# Changing a nanobody's loops against a Stutzerimonas head-tail adaptor protein

The target was a head-tail adaptor protein from Stutzerimonas, possibly just one domain of it: MRIGRRRHPMELQKLTRVSDGMGGWQEGWSTIATEWAAVDSVSGDEYFAAAQLQTLLSVKVTMPYRADLTTEWRLIYHGKQFNVKAILPTNDMSEMTLLCEVTAIK

The starting binder was a 124-residue nanobody (VHH): QVQLQESGGGLVQAGGSLRLSCTVSGRTEDVLVLGWFRQAAGKGREFVAAMLLILDLTYHTDSVKGRFTISKDSAKNTMYLQMNSLKPEDTAVYYCAHDSTDRKIYRPESVDNWGQGTQVTVSS

The site spanned target strand residues His8, Val39 to Val42, Ser58, Val59, Tyr77, Lys80, Phe82 and Glu101 to Ala104, plus loop residues Ser43, Thr55 to Leu57 and His78. Numbering runs sequentially along each chain, without an antibody scheme.

All structures and binding effects were computed from modelled interfaces, and none was measured. Each mutant was compared with the working design, the best so far. Initially that was the starting nanobody, which could not be placed reliably on the target.

## Leu55→Arg, Arg103→Leu, Tyr106→Lys

Leu55→Arg in CDR2, with Arg103→Leu and Tyr106→Lys in CDR3, scored below the starting design. The changes rearranged charged and hydrophobic side chains, but neither design had a dependable pose to explain the drop.

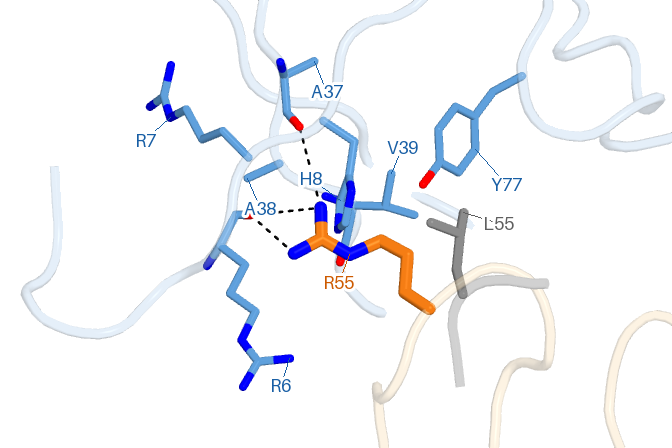
Leu55→Arg with target His8, Val39 and Tyr77; close-ups show old side chains in gray, new ones in orange and target residues in blue. Only one of the repeated predictions is pictured each time, with dashes for its possible hydrogen bonds; the text goes by what most predictions agree on, which may be fewer bonds.

## Ile54→Leu, Ser100→Ile, Lys104→Asn

The mutant carrying Ile54→Leu in CDR2 and Ser100→Ile and Lys104→Asn in CDR3 was disfavored by the calculation. It lost a hydroxyl and a positive charge, and its placement remained too uncertain to interpret.

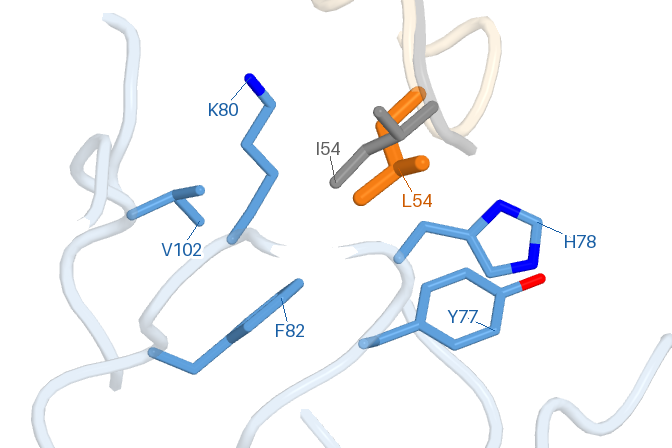
Ile54→Leu with target Tyr77, His78, Lys80 and Phe82.

## Leu52→Asp, Tyr59→Phe, Tyr106→Phe

Leu52→Asp and Tyr59→Phe in CDR2, plus Tyr106→Phe in CDR3, were predicted to be damaging. They added an acid and removed two hydroxyls, again with no trustworthy contacts to compare.

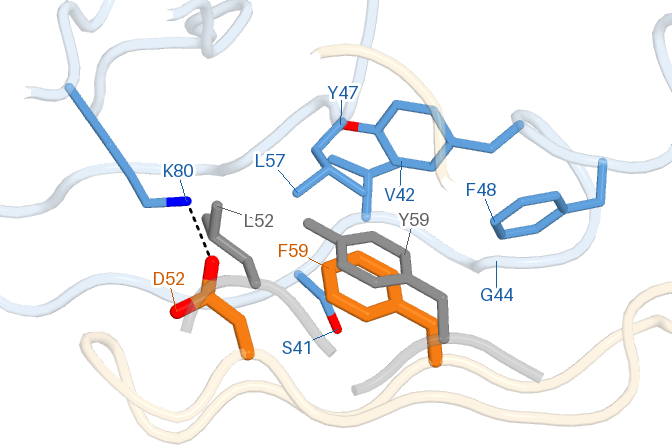
Tyr59→Phe and Leu52→Asp with target Ser41, Val42, Leu57 and Lys80.

## Tyr59→Trp, Thr101→Ser, Arg103→Val

With Tyr59→Trp in CDR2 and Thr101→Ser and Arg103→Val in CDR3, the nanobody was predicted to bind far more tightly. This became the working design.

A defined pose emerged. Binder Trp59 lay against target Ser41, Leu57 and Val59 and hydrogen-bonded to the backbone of Val42 and Ser58. Tryptophan's broad ring and NH donor plausibly suited this mix of nonpolar surface and exposed backbone.

In CDR3, Val103 contacted target Leu57 and Val102, while Ser101 and Val103 made main-chain hydrogen bonds with target Ala104 and Val102, respectively. The gain could not be assigned to one change.

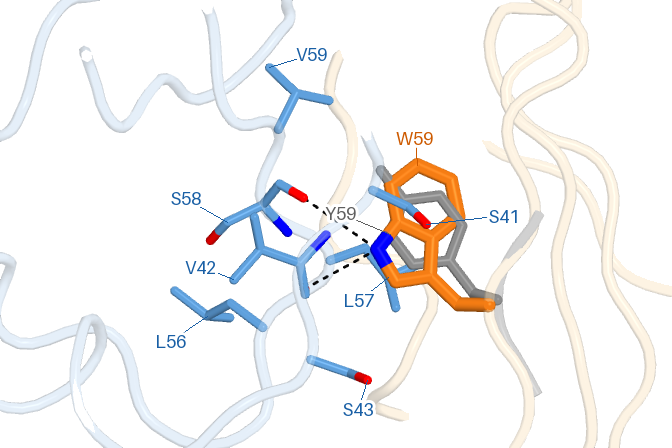
Tyr59→Trp with target Ser41, Val42, Leu57, Ser58 and Val59.

## Glu29→Asp, Asp99→Ser, Asp102→Leu, Val103→Arg

Glu29→Asp in CDR1, together with Asp99→Ser, Asp102→Leu and Val103→Arg in CDR3, was favored by the calculation, and all four were carried forward.

Binder Asp102 had rested against target Thr103. Leu102 instead met target Leu57, Ser58 and Val102 and took over the backbone bond to Val102, while Arg103 lay against target Thr55. The bond to target Ala104 passed from binder Ser101 to Ser100, with Ser101 now touching Thr103. CDR3 thus seemed to slide by one residue, putting leucine on the hydrophobic patch that valine had covered.

Binder Asp29 grazed target Lys80, Ser99 made no lasting contact, and Tyr106 lost its contacts with target Gln54 and Thr55.

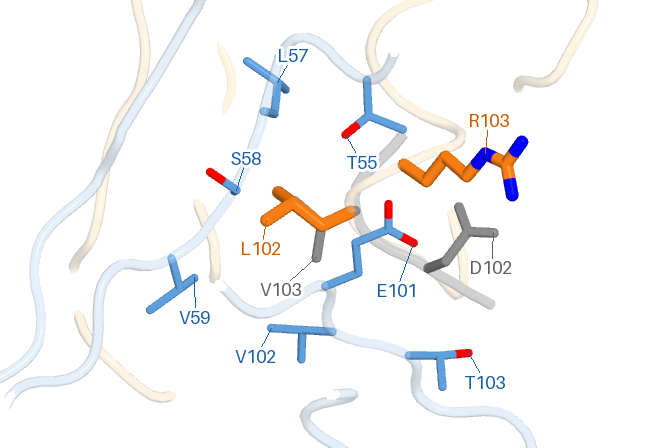
Asp102→Leu and Val103→Arg with target Thr55, Leu57, Ser58, Val102 and Thr103.

## Leu55→Phe, Trp59→Tyr, Ser100→Thr

Leu55→Phe and Trp59→Tyr in CDR2, with Ser100→Thr in CDR3, were predicted to destabilize the complex.

Binder Phe55 kept leucine's partners, target His8, Val39, Tyr77 and Phe82, and Thr100 kept the backbone bond to target Ala104. Tyr59, however, lost target Ser43 and Val59 and bonded to the backbone of Ser58 instead of Val42. The smaller ring's reduced coverage was a plausible cause, though it was not tested alone.

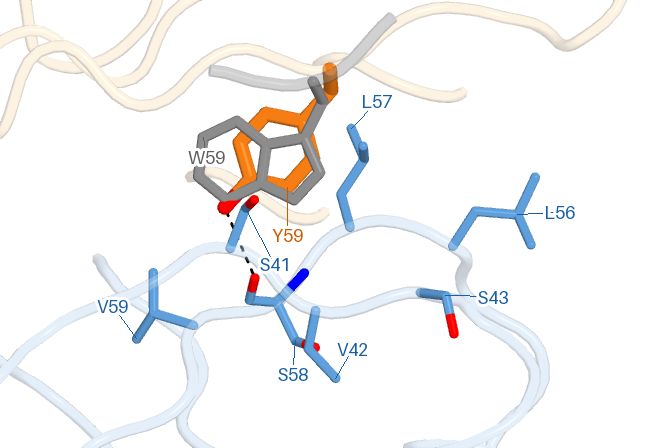
Trp59→Tyr with target Ser41, Val42, Ser43, Ser58 and Val59.

## Ile54→Gln, Leu55→Phe, Arg103→Pro

Combining Ile54→Gln and Leu55→Phe in CDR2 with Arg103→Pro in CDR3 scored far below the working design, and the pose became unreliable.

Binder Ile54 had covered target Lys80 and Phe82, a job less suited to polar glutamine. Proline replaced the arginine beside target Thr55 and may have distorted the neighboring backbone bonds. Phe55 had been compatible with a pose in the previous mutant, so it probably was not the sole cause.

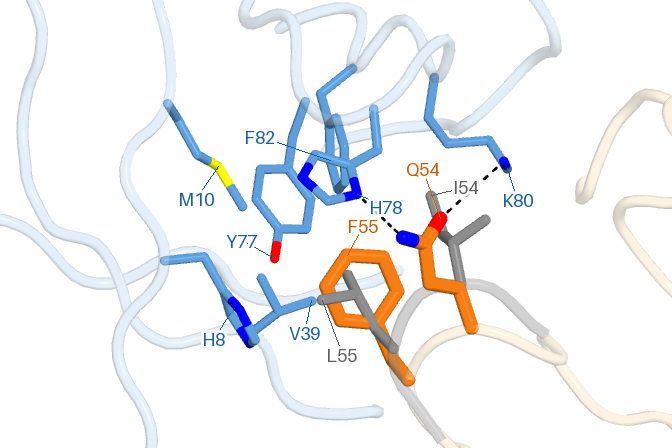
Leu55→Phe and Ile54→Gln with target His8, Val39, Tyr77, Lys80 and Phe82.

## Asp30→Gly, Leu53→Pro, Ile54→Tyr

Asp30→Gly in CDR1, with Leu53→Pro and Ile54→Tyr in CDR2, was strongly disfavored by the calculation.

Binder Tyr54 kept target Lys80 but lost Phe82. Gly30 only brushed target Ala104, and position 53 still had no stable partner. Elsewhere, binder Leu52, Leu55 and Ser101 lost target Val102, Val39 and Thr103, respectively. The scattered losses suggested that the loops sat less snugly.

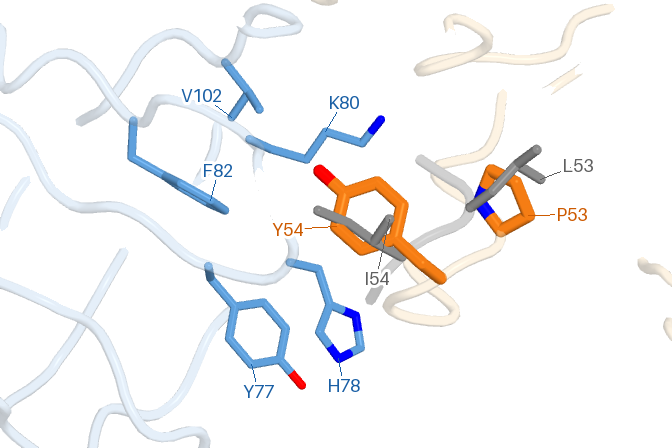
Ile54→Tyr and Leu53→Pro with target Tyr77, His78, Lys80 and Phe82.

## Leu32→Arg, Ser100→Arg, Tyr106→Lys

The mutant with Leu32→Arg in CDR1 and Ser100→Arg and Tyr106→Lys in CDR3 was predicted to bind much more weakly and had no clear placement.

Binder Leu32 had contacted target Lys80, Val102 and Thr103, Ser100 had bonded to Ala104, and Tyr106 had covered Leu56 and Leu57. Long, positive side chains probably fitted poorly beside a lysine and over nonpolar surface.

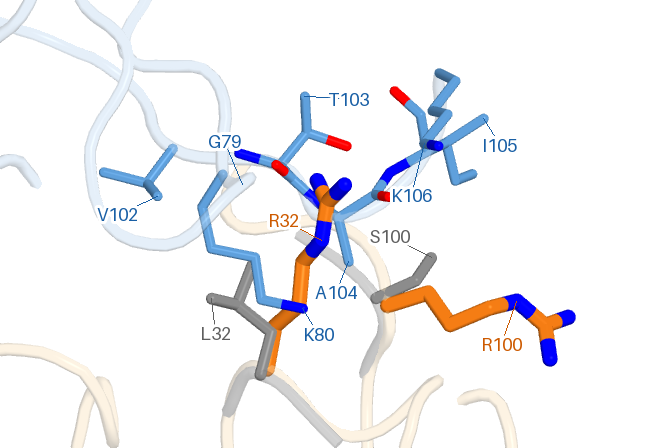
Leu32→Arg and Ser100→Arg, overlaid on the working design's pose, with target Lys80, Val102, Thr103 and Ala104.

## Asp30→Glu, Leu52→Ile, Leu57→Ser, Tyr106→Leu

Asp30→Glu in CDR1, Leu52→Ile and Leu57→Ser in CDR2, and Tyr106→Leu in CDR3 were together predicted to be very damaging. No convincing pose remained.

Binder Leu57 had spanned target Val39, Asp40, Ser41 and Val59, a surface serine could hardly cover. The changes at 52 and 106 also reshaped side chains touching target Val102 and the Leu56–Leu57 pair. Asp30 had no regular contact to lose.

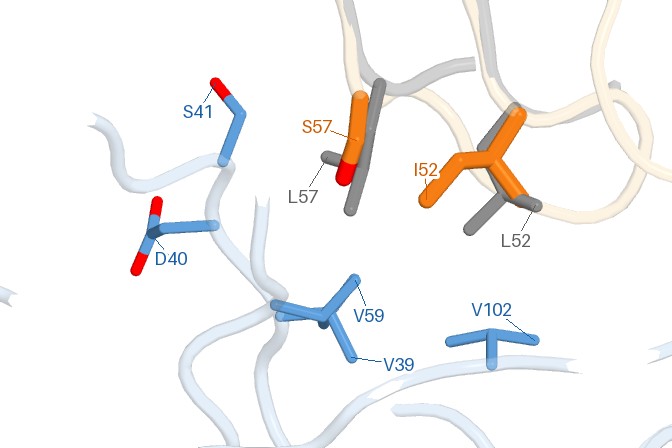
Leu57→Ser and Leu52→Ile, overlaid on the working design's pose, with target Val39, Ser41, Val59 and Val102.

## Leu55→Val, Ser101→Arg, Tyr106→Val

The calculation strongly disfavored Leu55→Val in CDR2 combined with Ser101→Arg and Tyr106→Val in CDR3, leaving the binding mode unresolved.

The valines may have been too short to reach the target's His8, Val39, Tyr77 and Phe82 cluster from position 55, or its Leu56 and Leu57 from position 106. Arginine could also have crowded target Thr103.

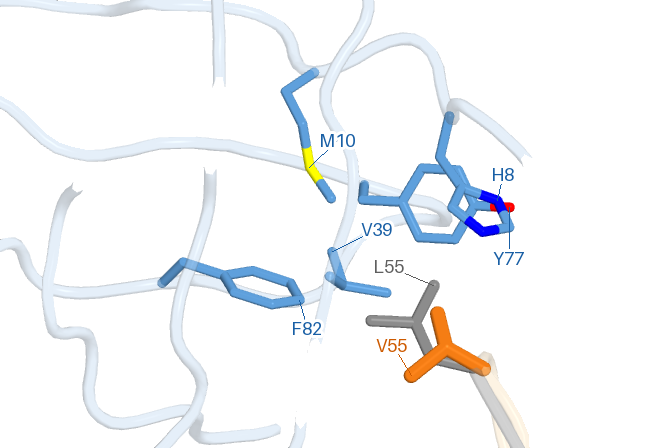
Leu55→Val, overlaid on the working design's pose, with target His8, Val39, Tyr77 and Phe82.

## Leu55→Ala, Leu57→Ile, Ser101→Tyr

Leu55→Ala and Leu57→Ile in CDR2, plus Ser101→Tyr in CDR3, were predicted to destabilize the complex greatly, and the nanobody could no longer be placed.

Alanine removed most of the side chain facing the target's aromatic cluster. Isoleucine branches closer to the backbone than leucine and may have fitted target Val39 and Val59 less well, while tyrosine added bulk beside target Thr103.

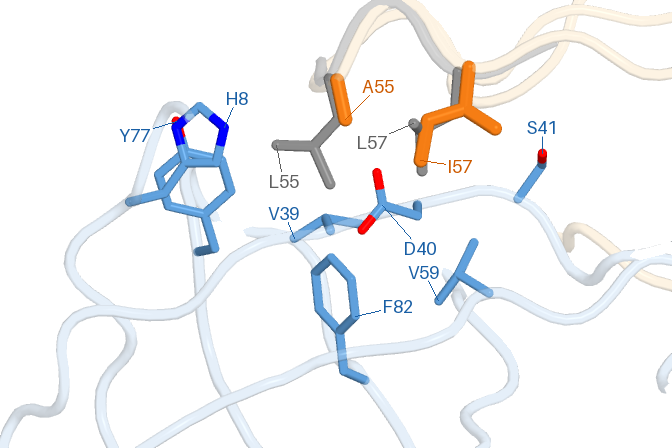
Leu57→Ile and Leu55→Ala with target His8, Val39, Val59, Tyr77 and Phe82.

## Leu32→Ala, Leu53→Pro, Ile54→Tyr

Leu32→Ala in CDR1, with Leu53→Pro and Ile54→Tyr in CDR2, was predicted to be advantageous, and this mutant became the working design.

Binder Ala32 kept target Thr103 but gave up Lys80 and Val102. Tyr54 lay against target His78 and Lys80, leaving Phe82, and the backbone of binder Asp29 gained a hydrogen bond to Lys80. Pro53 made no sustained contact. Binder Leu52, Ser101 and Tyr106 lost their packing against target Val102, Thr103 and Leu57, respectively.

The same CDR2 pair had fared badly alongside Asp30→Gly. Perhaps alanine made room for tyrosine and CDR1 to settle around target Lys80, or perhaps glycine had been the problem. The comparison could not separate these explanations.

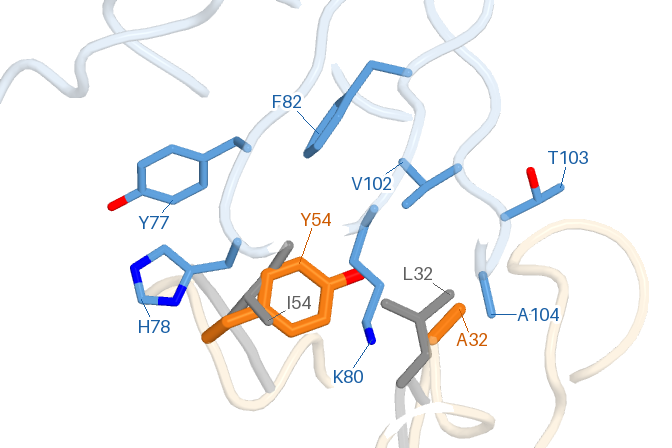
Leu32→Ala and Ile54→Tyr with target His78, Lys80, Phe82, Val102 and Thr103.

## Leu55→Phe, Leu57→Tyr, Tyr106→Gly

Leu55→Phe and Leu57→Tyr in CDR2, with Tyr106→Gly in CDR3, scored far below the new working design and gave no dependable pose.

Two rings replaced leucines that shared target Val39 as a partner, possibly overcrowding that surface. Glycine also removed the side chain contacting target Leu56.

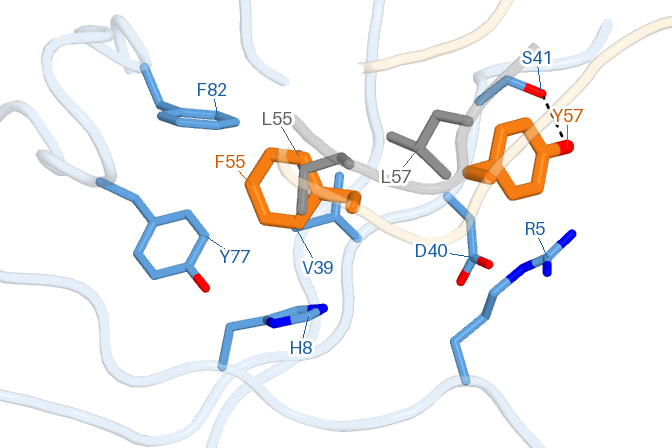
Leu55→Phe and Leu57→Tyr with target His8, Val39, Asp40, Ser41 and Phe82.

## Asp30→Trp, Tyr54→Glu, Leu57→Tyr

Much weaker binding was predicted for Asp30→Trp in CDR1 with Tyr54→Glu and Leu57→Tyr in CDR2. The placement was again uncertain.

Glutamate might have paired with target Lys80, but it lacked the ring that had covered Lys80 and His78. Tyr57 added bulk over target Val39 to Ser41, as did Trp30 where aspartate had only skimmed target Ala104.

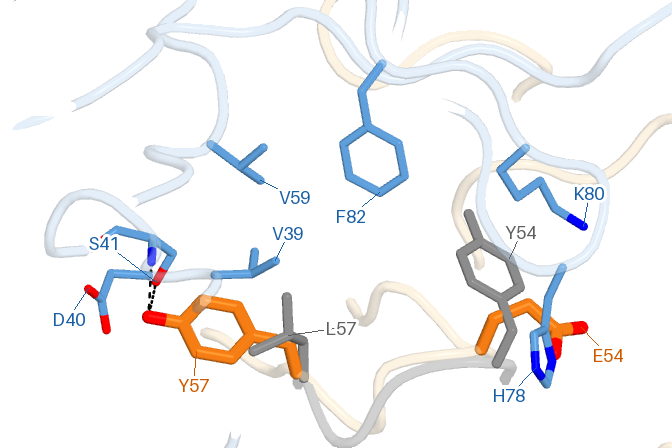
Leu57→Tyr and Tyr54→Glu with target Val39, Ser41, Val59, His78 and Lys80.

## Asp29→Glu, Ala32→Leu, Tyr54→Ile, Leu102→Asp

Restoring four starting residues, through Asp29→Glu and Ala32→Leu in CDR1, Tyr54→Ile in CDR2 and Leu102→Asp in CDR3, was predicted to be highly damaging. No reliable pose survived.

The first three altered the arrangement around target Lys80, and the fourth put a charge where leucine had met target Leu57 and Val102. All four had coexisted in an earlier posed design, but that one had Val103 to cover the hydrophobic patch.

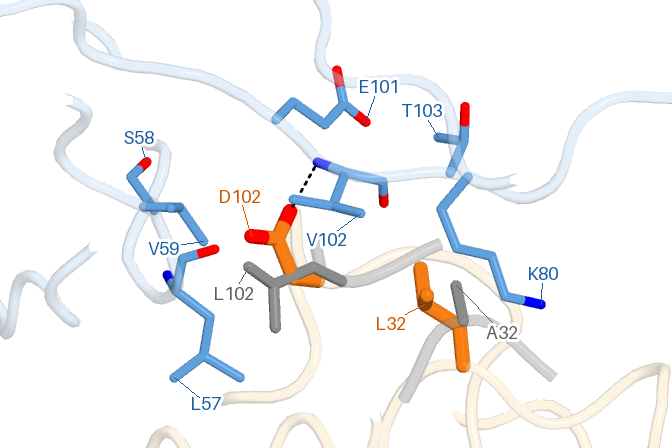
Leu102→Asp and Ala32→Leu with target Leu57, Ser58, Lys80, Val102 and Thr103.

## Arg27→Gln, Asp30→Glu, Arg103→Lys

Arg27→Gln and Asp30→Glu in CDR1, with Arg103→Lys in CDR3, were predicted to be tolerated, scoring about level with the working design, which was kept.

Binder position 27 still lacked a steady partner, and position 30 still just grazed target Ala104. Lys103 preserved the salt bridge that Arg103 made with target Glu101 in this design, suggesting that either positive side chain could serve. It lost target Thr55, and framework Phe47 lost target Leu57, with little net effect.

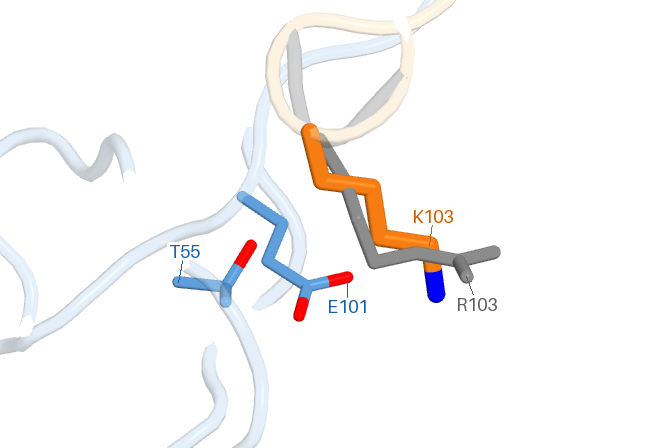
Arg103→Lys with target Thr55 and Glu101.

## Tyr54→Ile, Trp59→Tyr, Ser100→Thr, Leu102→Gly

Tyr54→Ile and Trp59→Tyr in CDR2, alongside Ser100→Thr and Leu102→Gly in CDR3, scored far below the working design, without a credible pose.

Binder Trp59 and Leu102 had both contacted target Leu57, so shrinking them together probably uncovered that patch. The ring against target His78 also went. Thr100 had previously kept the bond to target Ala104, making it a less obvious cause.

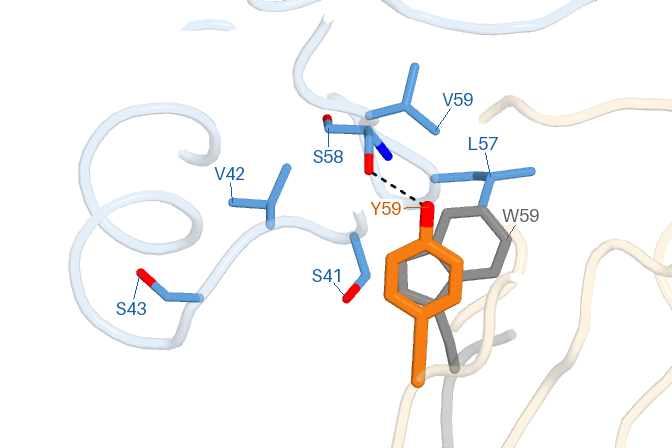
Trp59→Tyr with target Ser41, Val42, Leu57 and Val59.

## Arg27→Ile, Ser101→Asn, Tyr106→Phe

Arg27→Ile in CDR1, with Ser101→Asn and Tyr106→Phe in CDR3, was heavily disfavored by the calculation, and the pose became uncertain.

The contacts did not explain so large a drop. Binder Arg27 had no stable partner, Ser101 only lightly touched target Val102 and Thr103, and phenylalanine retained the ring that had met target Leu56.

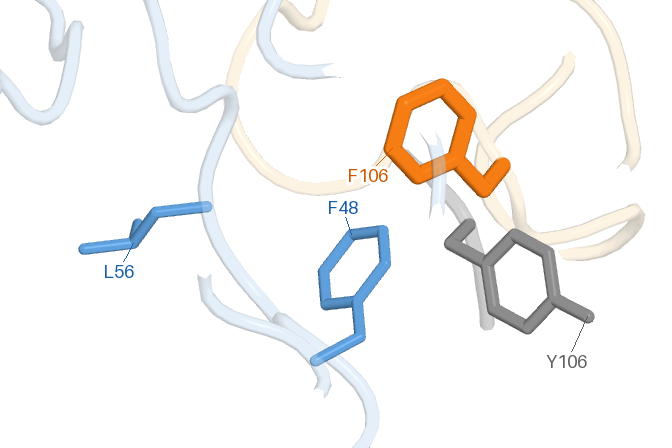
Tyr106→Phe with target Phe48 and Leu56.

## The final design and the target's preferences

The best design overall came from the Leu32→Ala, Leu53→Pro, Ile54→Tyr mutant: QVQLQESGGGLVQAGGSLRLSCTVSGRTDDVAVLGWFRQAAGKGREFVAAMLPYLDLTWHTDSVKGRFTISKDSAKNTMYLQMNSLKPEDTAVYYCAHSSSLRKIYRPESVDNWGQGTQVTVSS

It also carried Glu29→Asp, Tyr59→Trp, Asp99→Ser, Thr101→Ser and Asp102→Leu, with position 103 back at arginine. It scored far above the start, although confidence in its modelled interface was only moderate.

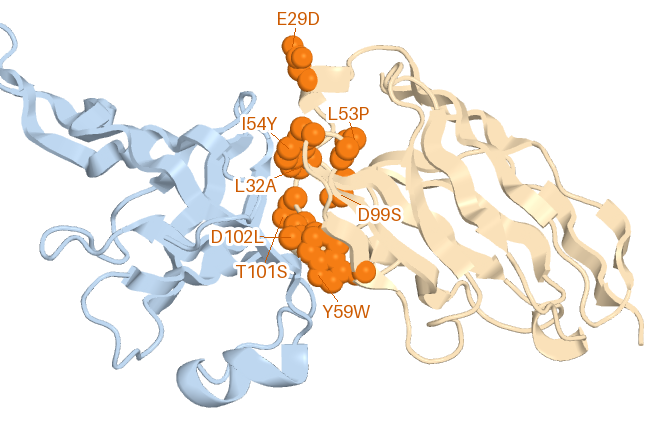
The final complex, with the target in pale blue, the binder in pale orange and side chains differing from the start as orange spheres.

Because changes always came in groups, the preferences at individual positions remained inferences. In CDR2, the predictions favored Leu55 against target His8, Val39, Tyr77 and Phe82, and Leu57 across target Val39 to Ser41 and Val59. They also favored Trp59, covering target Leu57 and Val59 while bonding to the Val42 backbone. The backbone of binder Thr58 added a bond to target Ser41, and framework Phe47 helped cover target Leu57.

In CDR3, the predictions favored hydrophobic Leu102 against target Leu57 and Val102, backbone bonds from binder 100 and 102 to target Ala104 and Val102, and Tyr106 against target Leu56. Either arginine or lysine at 103 could pair with target Glu101. Around target His78 and Lys80, Tyr54 was favored in combination with small Ala32 and Pro53, with the Asp29 backbone bonding to Lys80.

The calculations argued against combinations that resized or reshaped binder Leu55 and Leu57, shrank Trp59, put glycine or an acid in place of Leu102, enlarged Ser101 or replaced Tyr106.